Edits to a minibinder against a bacterial helix-turn-helix domain

The target was a helix-turn-helix domain from bacteria, with the sequence: MLPRYQVNSASSSPVQPWLFQVQPYSEESFGHFLGRFRRANHLSSAHLSAMLKQRPYVVSYWETPSRRRQPDASALQHLSQLTGVTVECLKSMRSPPGTKLHLLTRLCSCCYSESPHHRWSWQVAERSHCEIHQHRLLEVCPDCRSTLQLPSYWQTGTCDSPTGRLGQRCHLPFQEMSVAQKPQKS

The starting design was a helical minibinder of 70 residues: DLTDAELFLLLQLKGLERFVAESNSKEAKQYNIAKYERMFSNLSKQSPLSEEVISEIRARVAELKRIAAQ

Predicted starting complex, target first:
Amino acid sequence: MLPRYQVNSASSSPVQPWLFQVQPYSEESFGHFLGRFRRANHLSSAHLSAMLKQRPYVVSYWETPSRRRQPDASALQHLSQLTGVTVECLKSMRSPPGTKLHLLTRLCSCCYSESPHHRWSWQVAERSHCEIHQHRLLEVCPDCRSTLQLPSYWQTGTCDSPTGRLGQRCHLPFQEMSVAQKPQKS
Amino acid sequence: DLTDAELFLLLQLKGLERFVAESNSKEAKQYNIAKYERMFSNLSKQSPLSEEVISEIRARVAELKRIAAQ
């Protein structure tokens, strides 16, 4: 439109893609993707919630794999505009509706070595083993015994537990955890 | 206090400033500053921005350009 933009200015604004775009990985979990997107743009979860006209905690809920609450169609459309990722692709980062979700974050160390991202399928409660590598999914760090951080926090690809051994933050890389994974029992 | 458009622009500017401070590529810095300026121009045509916010954005972008030219 060439002329005046709007007769009445409201608090709403046109939505444009955020300055720094990230490409989703294949089968990447929604929370892992949102974490990467926010870090690329130096955004807190609360600020992203505000831009989506949501309460400050809402994005953190979406980033938590065990939580069933999902963005509604309007929120998905808005998020699609900000991230440049299609609504269909955003939906594909979550398990089908009604799927029982596992509470703790799970990891296949072998998959992570091949592609450094959390996969939504690891959080499907009944899928306790990696379907590619046949190992039981890890739920705790084999070094410091802490549960794994939420996927949105996977910045360095390491355990990163603040309660590591000897009072130091744990730095064990996810790809090195394969030694602790046990083969599936038959 | 801030409209949605103003918050959008200021949050992205903060991210751009972090990028410019951390990047080793003069070309990448200049590219992303120009990209931000196009977004600022487009959004200002679609939504009214306060004179205070416009002035702050222009000053911070000018400084980024100076840094990126080095």

The site combined target loop residues Gln16, Trp18, Leu19, Phe20, His42, Leu43 and Lys53 with the helical residues His47 and Met51. The binder met this largely hydrophobic surface with its first two helices. All structures and effects on binding described here were computed, not measured.

1. Phenylalanine 19 to leucine and lysine 35 to tyrosine, introduced together into the starting design, were a large setback for predicted binding. Binder Phe19, in helix 1, had rested against target Phe20, while Lys35, in helix 2, had lain against target Leu19 and hydrogen-bonded to its backbone. The variant could not be placed reliably on the target, and the pairing left each edit's share unresolved.

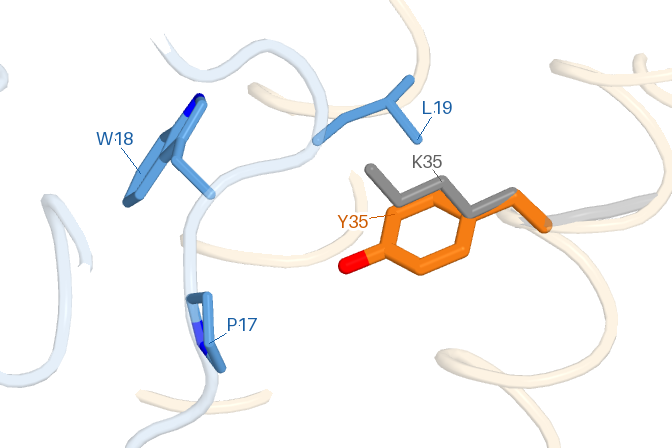
Lysine 35 to tyrosine, with the variant laid onto the earlier pose, showing the old side chain in gray, the new one in orange and target Pro17, Trp18 and Leu19 in blue. Dashes in these pictures mark polar contacts in a single prediction; the text follows the consensus of the predictions, so the two can differ.

2. Leucine 11 to lysine was a large loss for predicted binding. From helix 1, the leucine had nestled among target Trp18, Leu43, His47 and Met51. With lysine, no dependable binding arrangement emerged, probably because burying a charge in this mostly nonpolar pocket was costly.

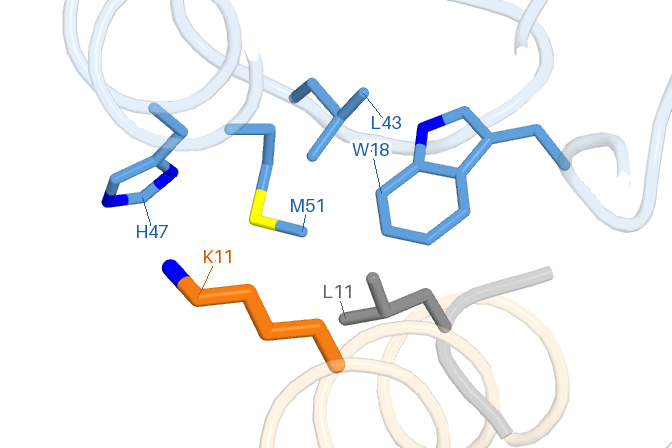
Leucine 11 to lysine, beside target Trp18, Leu43, His47 and Met51.

3. Aspartate 4 to lysine appeared inconsequential for modelled binding and was not kept. The aspartate, early in helix 1, had formed a salt bridge with target Lys53, whereas the lysine only grazed target Ala50, Met51 and Lys53. Tolerance of a charge reversal suggested that the bridge contributed little, as is common where water competes for the charges.

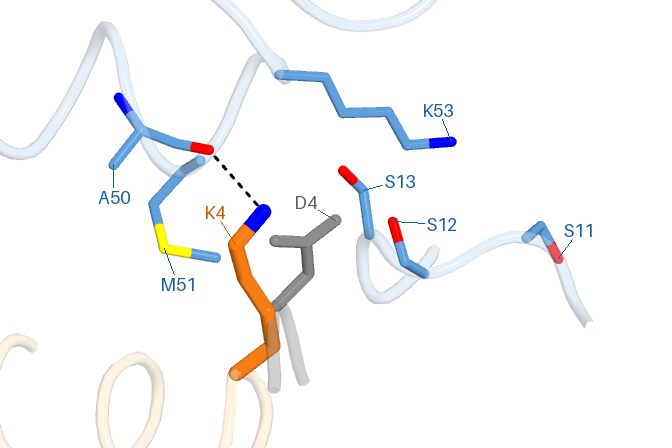
Aspartate 4 to lysine, with target Ser11, Ser12, Ser13, Ala50, Met51 and Lys53.

4. Were leucine 11 to threonine adopted, the target was predicted to be held far more weakly. The leucine's packing against target Trp18, Leu43, His47 and Met51 gave way to an uncertain placement of the binder. Threonine, shorter and partly polar, presumably could not fill the same space.

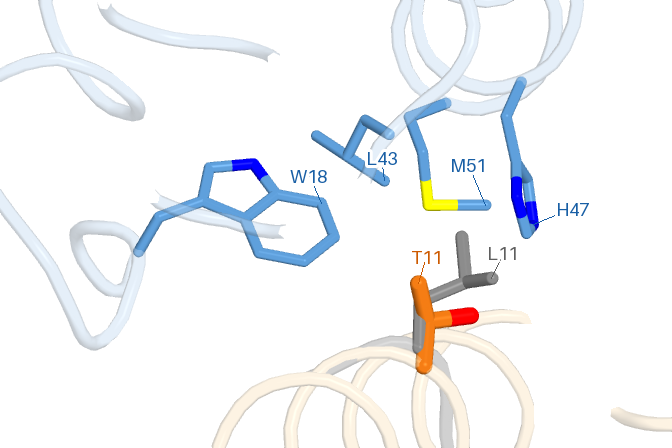
Leucine 11 to threonine, with target Trp18, Leu43, His47 and Met51.

5. The variant carrying lysine 35 to tyrosine alone was classed as strongly reducing predicted affinity. The lysine had held target Leu19 by packing and a backbone hydrogen bond, but tyrosine yielded no trustworthy complex. Its rigid ring may have been too bulky for a space suited to a flexible chain. This edit could thus account for the first variant's result, leaving the effect of leucine at binder position 19 unknown.

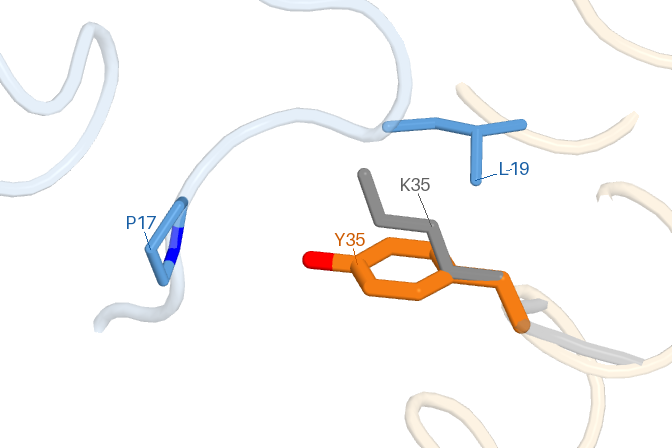
Lysine 35 to tyrosine near target Pro17 and Leu19, with the variant laid onto the earlier pose.

6. Introduced into this binder, leucine 11 to asparagine was a severe setback for computed binding. The binder no longer had a well-defined position on the target. Asparagine is close to leucine in size and branching, so its polar amide seemed the likely mismatch with target Trp18, Leu43 and Met51, perhaps compounded by its weaker preference for helices.

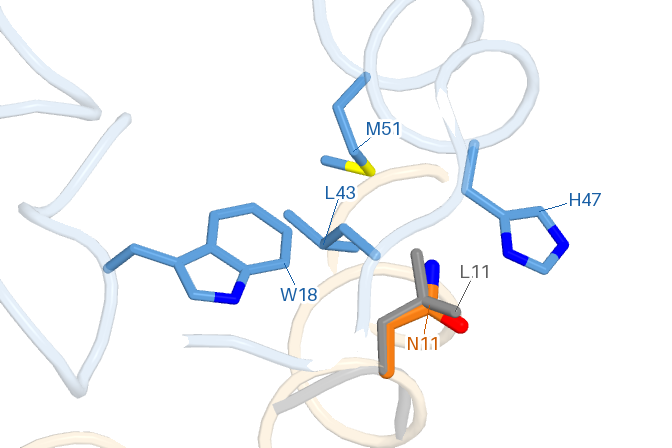
Leucine 11 to asparagine among target Trp18, Leu43, His47 and Met51, with the variant laid onto the earlier pose.

7. Aspartate 4 to glutamate with leucine 11 to proline was a heavy loss for predicted binding. Neither the salt bridge to target Lys53 nor the packing around target Trp18 could be assessed in the uncertain complex. Glutamate preserved the charge, whereas proline tends to break helices, making it the likelier cause, though neither edit was tried alone.

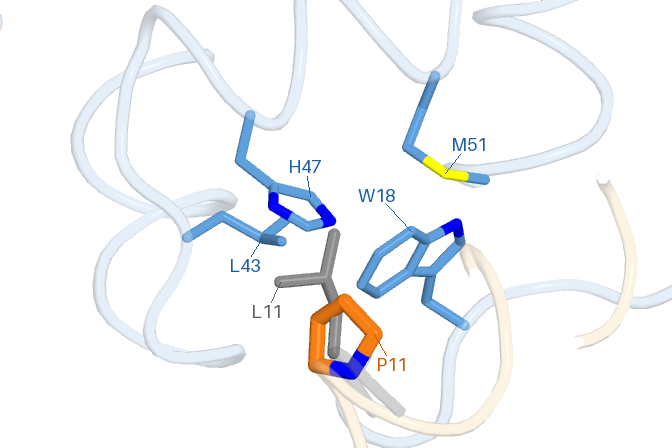
Leucine 11 to proline, with target Trp18, Leu43, His47 and Met51.

8. Leucine 16 to valine appeared detrimental to modelled binding, and the starting design remained the running best. Both side chains reached from helix 1 to target Leu19, so the contacts alone did not explain the decline. The shorter, beta-branched valine may have fitted less snugly or suited the helix less well.

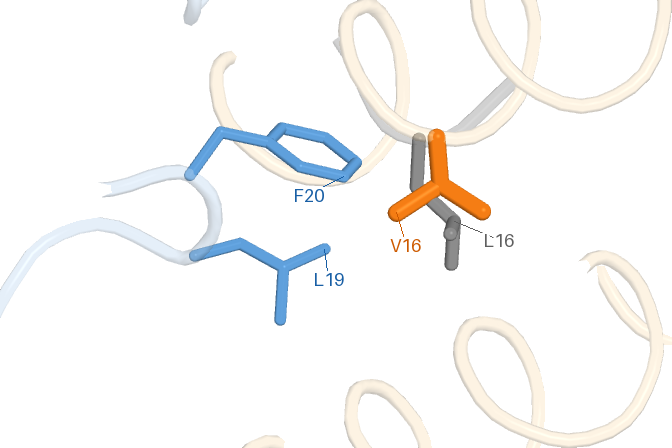
Leucine 16 to valine, beside target Leu19 and Phe20.

9. With lysine 14 to aspartate and leucine 43 to valine, the target was expected to be held more tightly, and this variant became the running best. Binder position 14, in helix 1, had no persistent target contact before or after. Binder Leu43, in helix 2, had brushed target Gln16, and valine gave up even that. The contacts did not explain the gain, and neither edit could be credited separately.

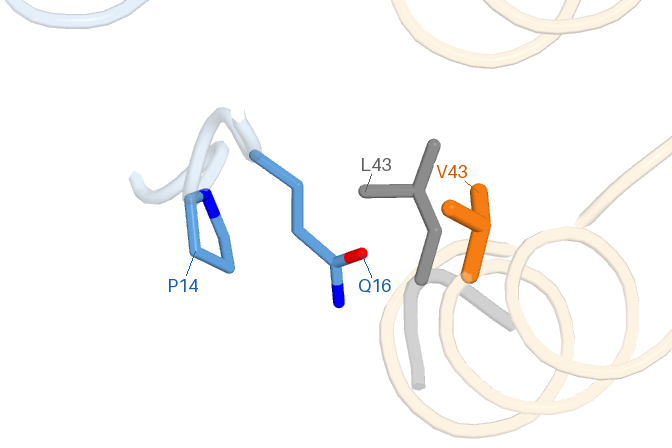
Binder leucine 43 to valine, with target Pro14 and Gln16.

10. The variant combining lysine 35 to leucine and glutamine 46 to glycine was classed as sharply reducing predicted affinity. Binder Leu35 still lay against target Leu19 but lacked the hydrogen bond to its backbone. Further along helix 2, Gly46 lost the glutamine's faint contact with target Pro14 and may have loosened the helix. This comparison could not separate the two effects.

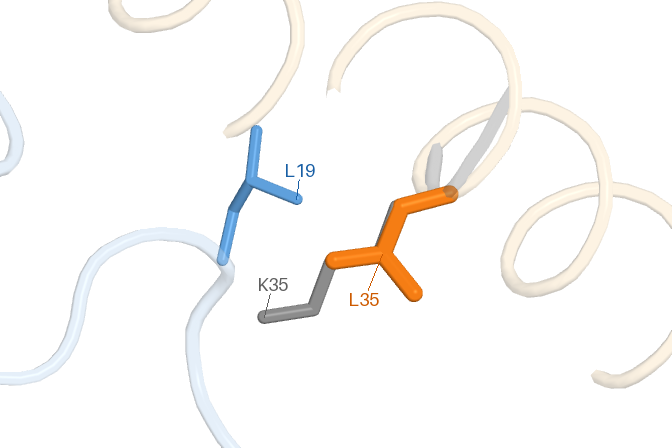
Lysine 35 to leucine beside target Leu19, with the old binder laid onto the new pose.

11. Introduced into the running best, aspartate 1 to serine was an improvement for predicted binding and was carried forward. At the binder's nonhelical N-terminal tip, aspartate had made no lasting target contact, and serine only skimmed target Gln6. So light a touch hardly explained the gain, although removing a negative charge may have helped.

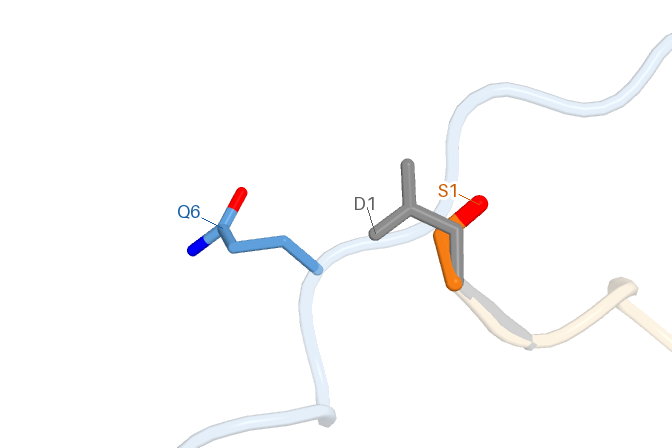
Aspartate 1 to serine near target Gln6, with the old binder laid onto the new pose.

12. Glutamate 56 to tyrosine was a large loss for computed binding. In the running best, this helix 3 glutamate had formed a salt bridge with target Arg4. The uncharged tyrosine found no stable partner, and a backbone hydrogen bond between binder Asp4 and target Ser11 also disappeared. The charge pair may have helped position the target's N-terminal stretch.

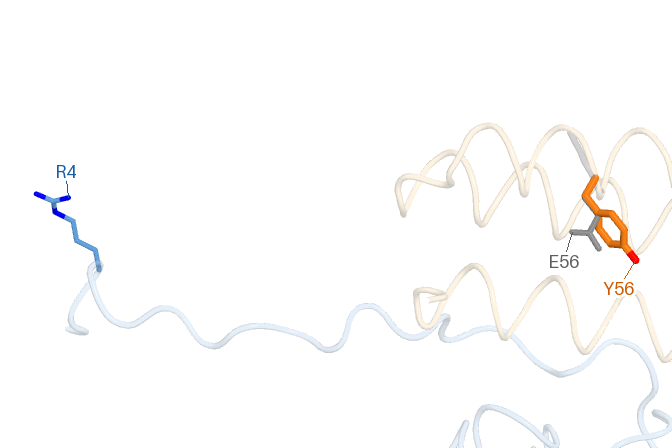
Glutamate 56 to tyrosine, with target Arg4.

13. Glutamine 12 to asparagine appeared beneficial to modelled binding and joined the running best. The helix 1 asparagine kept the packing against target Trp18 and Leu19 and the hydrogen bond to the Leu19 backbone, and added a hydrogen bond to Trp18. Binder Phe8 also gained contacts with target Pro17 and Leu82, while binder Leu2 parted from target Arg4. Shortening the side chain by one methylene probably aligned the amide better and let the helix settle closer.

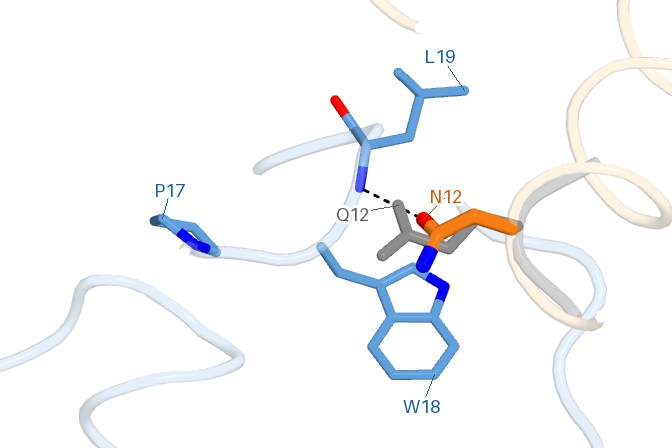
Glutamine 12 to asparagine, with target Pro17, Trp18 and Leu19.

14. Were arginine 18 to threonine adopted, the target was predicted to be held about equally tightly, and the edit was not kept. Both residues leaned on target His42 from helix 1, suggesting that this contact required neither arginine's length nor its charge.

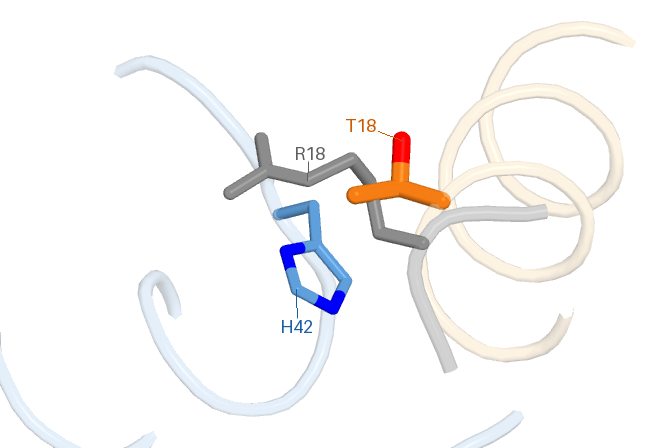
Arginine 18 to threonine, beside target His42.

15. The variant with leucine 11 to serine and asparagine 32 to isoleucine was classed as greatly reducing predicted affinity. Binder Leu11 had packed against target Trp18 and His47; serine still touched Trp18 and instead hydrogen-bonded to His47. In helix 2, Ile32 kept the contact with target Phe20 and reached target Leu19, as did binder Tyr36, while binder Phe8 lost target Pro17. The other position 11 variants pointed to lost hydrophobic bulk as the cause, though a cost from isoleucine could not be excluded.

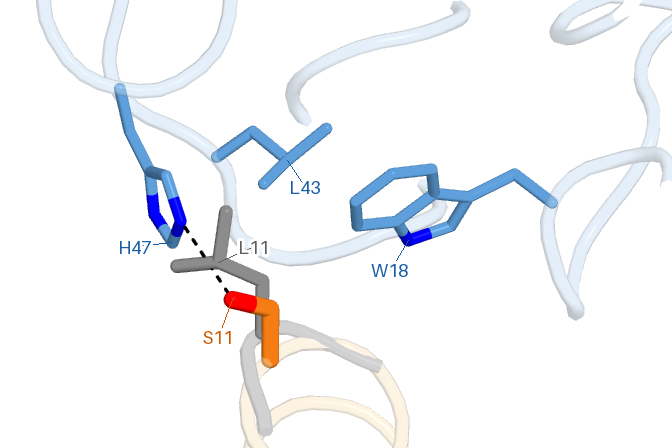
Leucine 11 to serine, with target Trp18, Leu43 and His47.

16. Introduced together, lysine 35 to aspartate and glutamine 46 to tryptophan were a major setback for predicted binding. The lysine had packed against target Leu19 and bonded to its backbone, and the glutamine had grazed target Val15. The binder now sat differently, with neither new residue consistently touching the target. Short, negative aspartate seemed a poor partner for Leu19, but the bulky tryptophan may also have contributed.

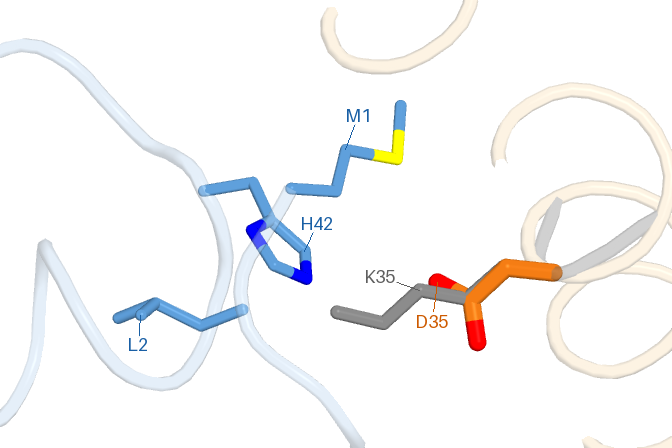
Lysine 35 to aspartate with target Met1, Leu2 and His42, showing the old binder laid onto the new pose.

17. Lysine 35 to leucine alone was computed to be roughly binding-neutral and was not carried forward. Leucine retained the packing against target Leu19 without the backbone hydrogen bond, and binder Gln46 gained packing against target Pro14. The bond therefore seemed dispensable here. This cast suspicion on the glycine in variant 10, although the running best had since changed at positions 1 and 12.

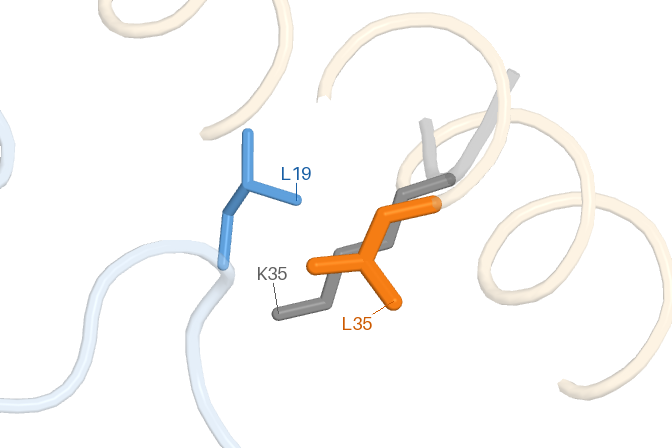
Lysine 35 to leucine, beside target Leu19.

18. Leucine 16 to tyrosine appeared highly detrimental to modelled binding. The leucine had rested on target Leu19, whereas the tyrosine variant had no reliable placement. Taken with the valine result, this suggested a close-fitting space that suited leucine better than either a shorter chain or a large polar ring.

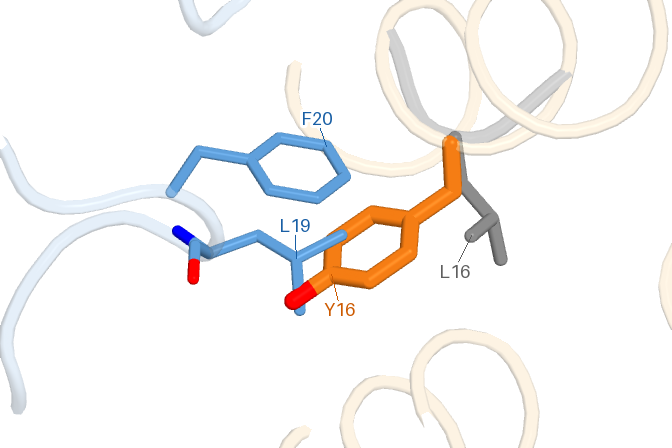
Leucine 16 to tyrosine near target Leu19 and Phe20, with the variant laid onto the earlier pose.

The best design overall was variant 13, which carried aspartate 1 to serine, glutamine 12 to asparagine, lysine 14 to aspartate and leucine 43 to valine. Its interface was confidently modelled, and its predicted binding was far better than that of the start. Its sequence was: SLTDAELFLLLNLDGLERFVAESNSKEAKQYNIAKYERMFSNVSKQSPLSEEVISEIRARVAELKRIAAQ

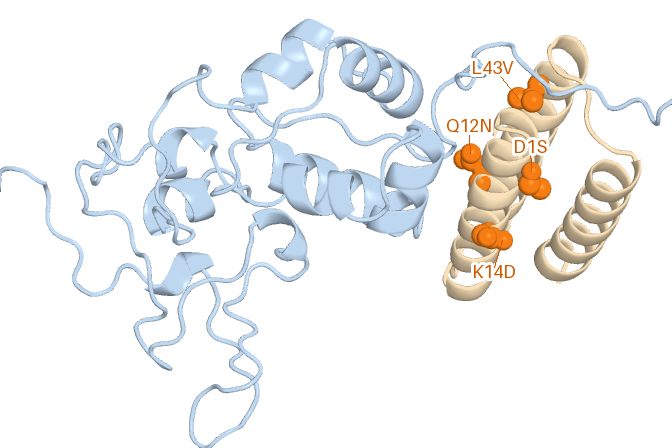
The whole final complex, with the target in pale blue, the binder in pale orange and side chains that differ from the start as orange spheres.

The predictions favored a binder whose first helix covered target Trp18 and Leu19 and their neighbors. That meant hydrophobic leucines at binder positions 11 and 16, and at 12 a short amide able to hydrogen-bond to both Trp18 and the Leu19 backbone. Binder Leu7, Phe8, Phe19, Asn32 and Met39 completed the packing, though none was edited alone. At binder position 35, the aliphatic chain of lysine or leucine served against target Leu19, with Gln46 retained. Glutamate was favored over tyrosine at 56, although its salt bridge was not among the final contacts. Serine 1 and the pair Asp14 and Val43 were favored for unclear reasons, while positions 4 and 18 each tolerated a change of charge. The predictions disfavored polar or charged residues at 11, valine or tyrosine at 16 and tyrosine at 35. On the evidence of paired edits only, they also argued against proline at 11, aspartate at 35, and glycine or tryptophan at 46.